# Minibinder mutants against an Invasion associated locus B family protein

A tryptophan on one of the target's strands is the most distinctive residue of this site: a broad aromatic surface with tyrosines, arginines and small greasy residues around it. The target is an Invasion associated locus B family protein from Reyranella, and the sequence shown may be one domain of it. The binder is an 85-residue minibinder. Structures and outcomes alike are model predictions; nothing here was measured, and whether any design really binds is unknown.

Target sequence: MVVKSVLAGLCLAGLSSMAMAQGDPQPYGKGFDSWNFSRVKEASGVTNCRAFRRVGGRDDIMAMRTDGYSYLSVRAEGRNGKFPKSIVVPLREPANGMQWDITIAADGKRMWVALPPAAIEIIAAKGGYSMLLGGSEDRDDVNLGKSAPAAWKRVKECVVASGG

Starting design: MRRIEYELPAYPGMSQEELIMEALFKGLKEVKKHGPELEPGEVIEFIIFLKSKGKLYTLTVRLERTEDGKLKASAELKIEDIEES

Predicted starting complex, target first:
Amino acid sequence: MVVKSVLAGLCLAGLSSMAMAQGDPQPYGKGFDSWNFSRVKEASGVTNCRAFRRVGGRDDIMAMRTDGYSYLSVRAEGRNGKFPKSIVVPLREPANGMQWDITIAADGKRMWVALPPAAIEIIAAKGGYSMLLGGSEDRDDVNLGKSAPAAWKRVKECVVASGG
Amino acid sequence: MRRIEYELPAYPGMSQEELIMEALFKGLKEVKKHGPELEPGEVIEFIIFLKSKGKLYTLTVRLERTEDGKLKASAELKIEDIEES
Repeated sequence: MVVKSVLAGLCLAGLSSMAMAQGDPQPYGKGFDSWNFSRVKEASGVTNCRAFRRVGGRDDIMAMRTDGYSYLSVRAEGRNGKFPKSIVVPLREPANGMQWDITIAADGKRMWVALPPAAIEIIAAKGGYSMLLGGSEDRDDVNLGKSAPAAWKRVKECVVASGG
Repeated sequence: MRRIEYELPAYPGMSQEELIMEALFKGLKEVKKHGPELEPGEVIEFIIFLKSKGKLYTLTVRLERTEDGKLKASAELKIEDIEES
């Protein structure tokens, strides 16, 4: 039985929230500058708030969950058989000069990077980050656009509105 | 080098993305917990497992404090089909 047929949707917002919360994303506000926003209640019970942007075939995500964890994600599929092994971000850990880079291997289709919210704030303020491919000096720059800080603000607002 | 292993629960209905995210967030938690404790030149490795729908998800997180005091973390995800014994 197809679950997502025609919830078109009358005044189903209240009732649909339970069905939509089980892995069905709900829009969160109007999009802007190619950024769109959603939230979804995950099986674990947390709500995942996402900003996503599709420009020129790239599929970029900045996200935070109501339990305070946050991540970036980008489509990595089809990069001539090379997959990202790391990203380059300036880390803003303690002022004592310690830094970290957190990099997550792609599953062959998409890269995920778990980062503190403060690191994503810096990335959004800079408008992007770079991926390092295959351990070489080859890089692929992710351009999040001039509205990335506003998009990240919307994600944070969504987390607060959802109980985080 | 230290190595710490974790098996995480997989709840019914979790998508592959949710499973990957749970492993990644566990990894980040351990990086934050152990990072301040590392001395220059030390390495710690976290192995995080989940099993769901006939697959084994293994996230290996490597955390290193370099000789100049920088903290570096990286991770690799492996997804394998599980044969029932």

The tryptophan is W112. In the starting model, the binder's helix 1 lay against it through E17, I20, M21 and L24, while L24, F25 and L28 reached A114 nearby. The binder's strand 4 paired with the target's backbone at Q99, D101 and T103. Each mutant below was built on the reference, meaning the best design so far.

## M21V + F25I

Both mutations sat on the binder's helix 1. M21 packed on the target's Y71 and W112, and F25 covered R65, Y69, S70, Y71 and A114. The double mutant was predicted to improve binding by a wide margin and became the reference. V21 kept only Y71 and I25 kept R65 and Y69, while the pose shifted, E17 hydrogen-bonded to Y71 and K29 packed on Y69. Smaller side chains may have let the helix settle differently, but the two mutations were not separated.

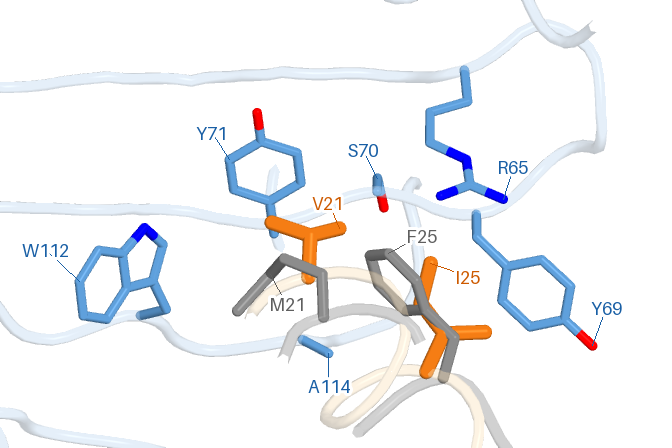
Close-up of M21V + F25I, with the old side chains in gray, the new ones in orange and target residues R65, Y69, S70, Y71, W112 and A114 in blue. These views use one predicted model apiece and draw its polar contacts as dashes; the text follows the consensus of the predictions, so the two can differ.

## M14K

M14 lay in the loop before helix 1, making slight contact with the target's A43. This mutant fell far behind in the prediction, so the reference stayed. K14 found no lasting partner on the target and the pose moved. Lysine swaps a greasy side chain for a charged one, but so small a lost contact hardly explains so large a drop.

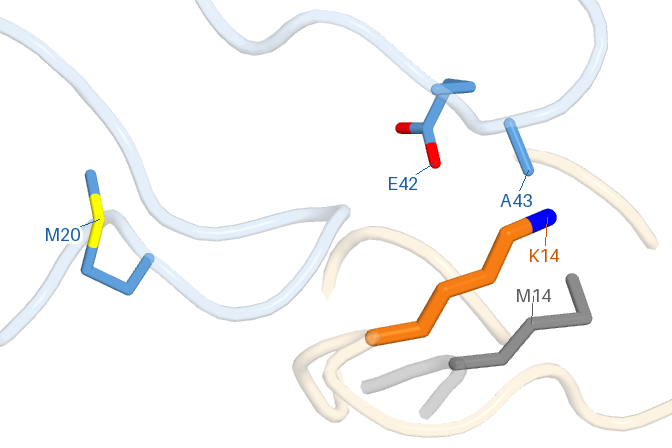
Close-up of M14K with target residues M20, E42 and A43.

## E22I

On helix 1, E22 formed a salt bridge with the target's R65, though it also sat near the like-charged E42. In silico, the mutant underperformed the reference by a wide margin and was dropped. I22 only grazed R65. The likely reason is that isoleucine has no charge with which to hold the arginine.

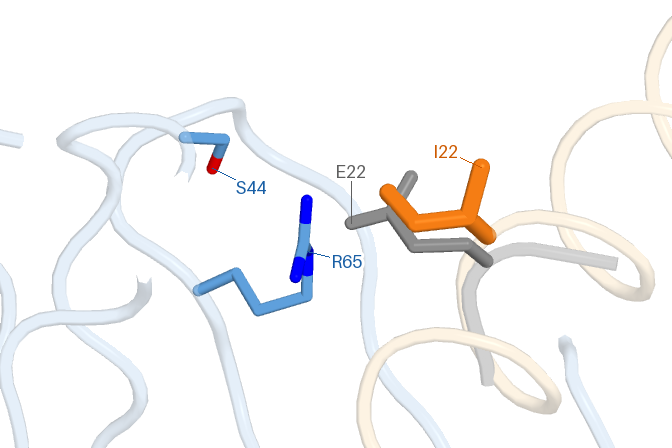
Close-up of E22I with target residues S44 and R65.

## G13D + V21M

G13, in the loop before helix 1, had no lasting contact with the target; V21 packed on Y71. The mutations put an aspartate in the loop and restored the starting methionine on the helix. Predicted binding was severely impaired, and the reference was kept. The model gave no dependable placement, so new contacts cannot be read, and the pair leaves open which mutation did the harm.

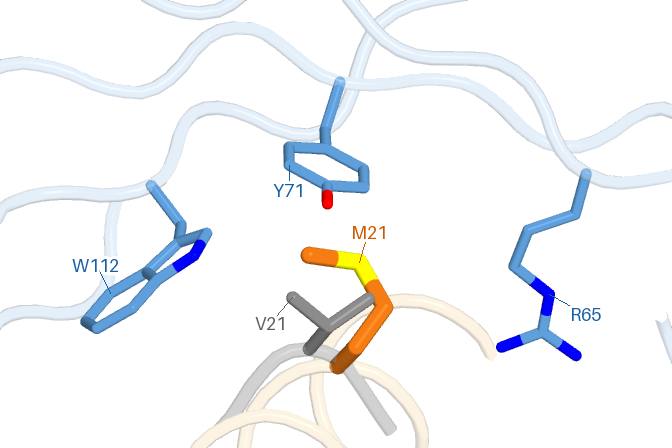
Close-up of V21M with target residues R65, Y71 and W112.

## A73K

A73 sat on the binder's strand 4, with no steady contact to the target in the reference. The mutant was expected to reduce affinity greatly, and the reference did not change. K73 brushed D101 and I102, and the pose shifted. Lysine is much longer than alanine and may have been hard to fit here, though the contacts alone do not settle it.

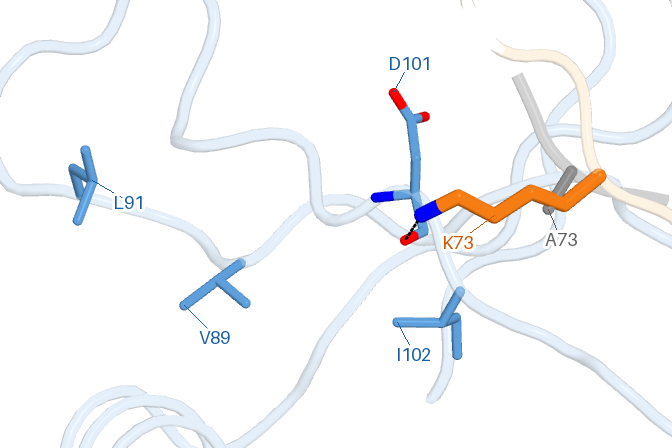
Close-up of A73K with target residues V89, L91, D101 and I102.

## K29P + A75V

K29, on helix 1, packed on the target's Y69, and A75, on strand 4, packed on I104. The double mutant came out far behind in the prediction and was not carried forward. No reliable interface was modelled. Proline fits poorly inside a helix, which makes K29P a plausible culprit, but A75V was never tested alone.

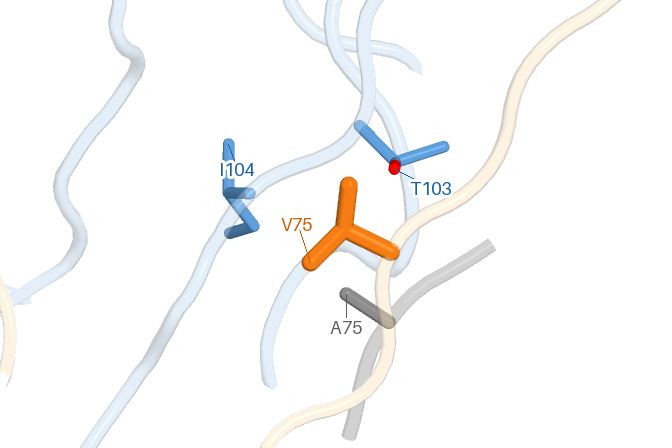
Close-up of A75V with target residues T103 and I104.

## I25Y

I25 packed on the target's R65 and Y69 from helix 1. Replacing it with tyrosine was predicted to impair binding badly, leaving the reference in place. The complex could not be modelled with any certainty, so there are no new contacts to describe. Tyrosine is bulkier than isoleucine and carries a polar hydroxyl, and either feature may have been unwelcome.

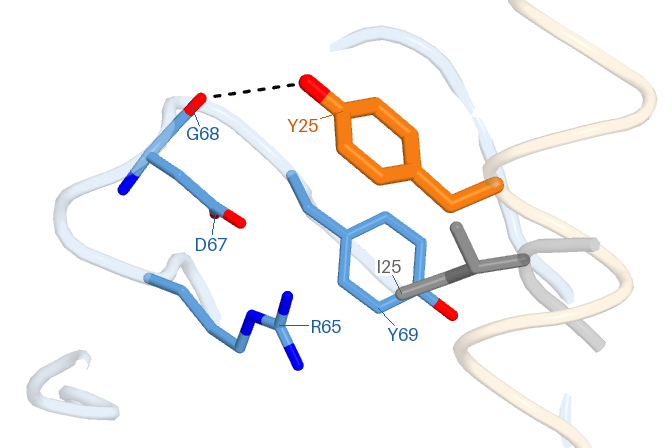
Close-up of I25Y with target residues R65, D67, G68 and Y69.

## L28R

Further along helix 1, L28 packed on the target's D101, I102 and A114. The mutant came out behind in the prediction, by a plain rather than a drastic margin, and the reference held. R28 lay against Y69 and P116 instead, in a shifted pose. A long charged side chain probably suits the greasy surface of I102 and A114 less well than leucine.

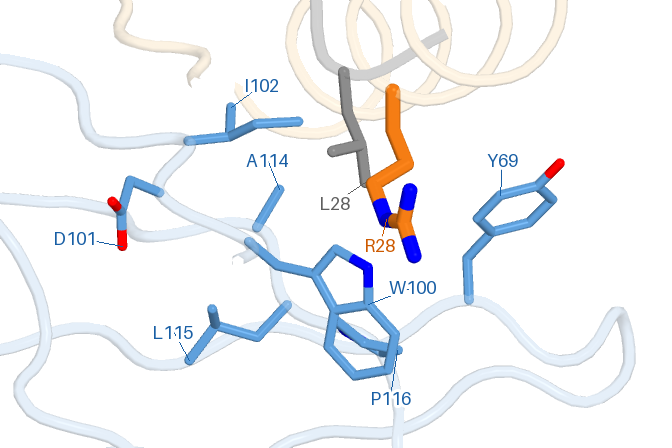
Close-up of L28R with target residues Y69, W100, D101, I102, A114, L115 and P116.

## P12V + E22V

P12, in the loop before helix 1, lightly touched A43, while E22 held its salt bridge with R65. This pair greatly underperformed in silico, and the reference remained. V12 touched A43 as lightly as before, but V22 had no steady contact. Losing the charge opposite R65 fits the result, as it did for E22I, although P12V was not tested separately.

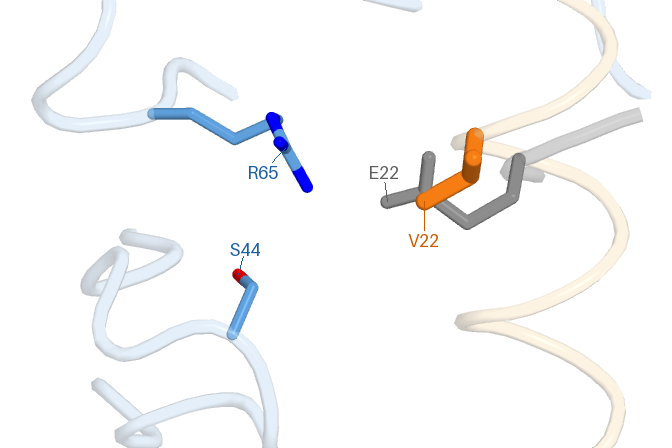
Close-up of E22V with target residues S44 and R65.

## E22K

Here the same glutamate, salt-bridged to R65 and close to E42, became a lysine. Affinity was expected to fall plainly, though less steeply than with isoleucine, and the reference was unchanged. K22 had no steady contact and the pose shifted. Lysine shares R65's positive charge, so it could not replace the salt bridge; why it fared less badly than isoleucine is not clear from the contacts.

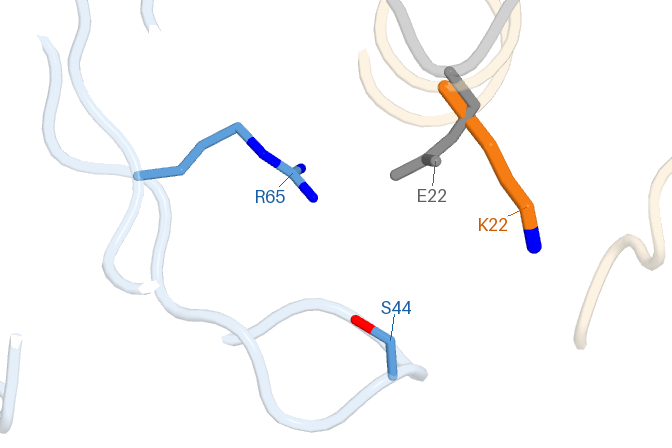
Close-up of E22K with target residues S44 and R65.

## Q16H + S74K

Q16, at the start of helix 1, just reached the target's D107, and S74, on strand 4, touched nothing steadily. The double mutant outperformed the reference in silico by a plain margin and replaced it. H16 hydrogen-bonded to D107, while K74 still lacked a steady contact. E17 now packed on W112 and L28 on L115. The polar match between histidine and aspartate may have helped, but the mutations came together.

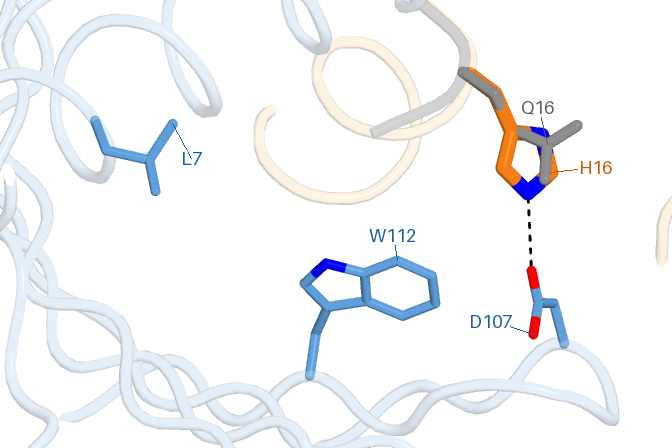
Close-up of Q16H with target residues L7, D107 and W112.

## M14L + I25Y

M14 lightly touched A43, and I25 packed on R65 and Y69. With leucine in the loop and tyrosine on the helix, the mutant was predicted to bind far more weakly, and the reference stood. Its interface could not be modelled dependably. I25Y had already done badly alone, so it may account for the loss; the effect of M14L remains unknown.

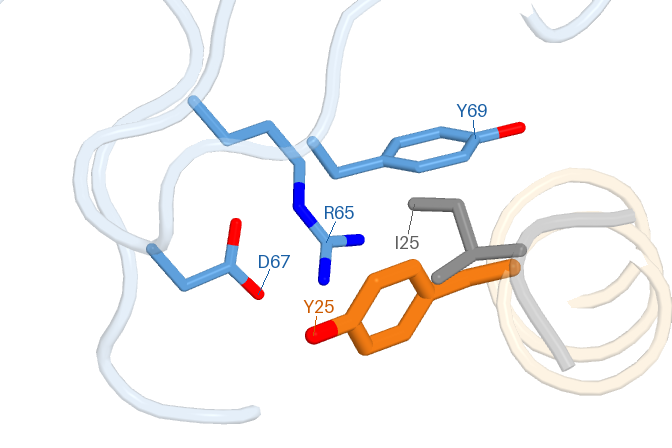
Close-up of I25Y with target residues R65, D67 and Y69.

## K72I + A75L

Both mutations fell on strand 4, where K72 had no steady contact and A75 packed on the target's I104. The pair was predicted to improve binding plainly and became the reference. I72 packed on P90, and L75 packed on T103. Backbone hydrogen bonds now joined L71 to L91, A73 to V89 and L75 to I87. Larger greasy side chains probably suited this mostly greasy stretch, though the pair does not show which mattered more.

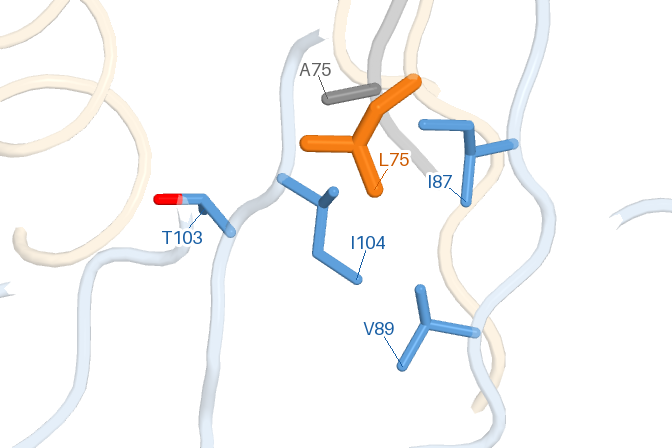
Close-up of A75L with target residues I87, V89, T103 and I104.

## E22T + K74Y

E22 still held R65, and K74, on strand 4, now packed on the target's V88. This double mutant came out far behind in the prediction and was set aside. Neither T22 nor Y74 made a steady contact. The pose shifted, and L24 lost T103 and I104, although V21 gained W112. Uncharged threonine cannot keep the salt bridge with R65, a likely part of the loss; the share due to K74Y is unknown.

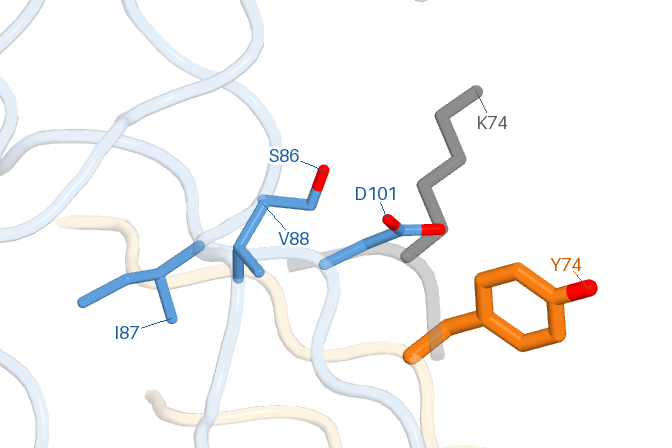
Close-up of K74Y with target residues S86, I87, V88 and D101.

## K32D

K32, towards the end of helix 1, packed on the target's D101. The mutant was predicted to enhance affinity plainly and became the reference. D32 formed a salt bridge with R92, despite now sitting near the like-charged D101. H16 also packed on D107 and L75 on I104, while E76 lost S86. The opposite charge of R92 is the likeliest reason for the gain.

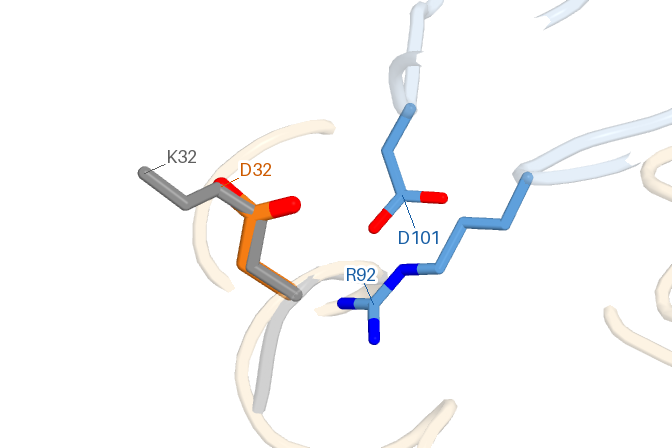
Close-up of K32D with target residues R92 and D101.

## The final design

The K32D mutant was the overall best, predicted to be far ahead of the starting design. It carried Q16H, M21V, F25I, K32D, K72I, S74K and A75L.

Final design: MRRIEYELPAYPGMSHEELIVEALIKGLKEVDKHGPELEPGEVIEFIIFLKSKGKLYTLTVRLERTEDGKLIAKLELKIEDIEES

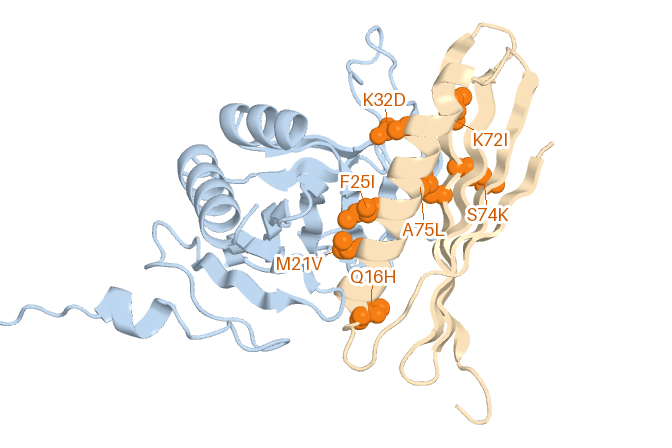
The whole final complex, with the target in pale blue, the binder in pale orange and the side chains that differ from the start as orange spheres.

## What this target wants from a binder

The predictions favor a helix that places greasy residues against W112 and its surroundings and acids against the arginines. In the final model I20 and L24 covered W112, and L28 covered I102, A114 and L115; arginine at position 28 was predicted to be worse. Position 22 calls for an acid facing R65: isoleucine and lysine each lost ground alone, as did valine and threonine in pairs. Position 32 favors aspartate, which reaches R92.

At position 25 the predictions favor isoleucine over tyrosine. Its advantage over phenylalanine, like that of valine over methionine at position 21, rests on paired mutations. Histidine at position 16 looks suitable for meeting D107, with the same doubt.

On strand 4, the favored pattern is backbone pairing with I87, V89 and L91, with isoleucine at 72 and leucine at 75, a pair tested only together. Alanine at 73 is best left small, since lysine there was predicted to do much worse. Other changes to avoid are lysine at 14 and, more tentatively, proline at 29.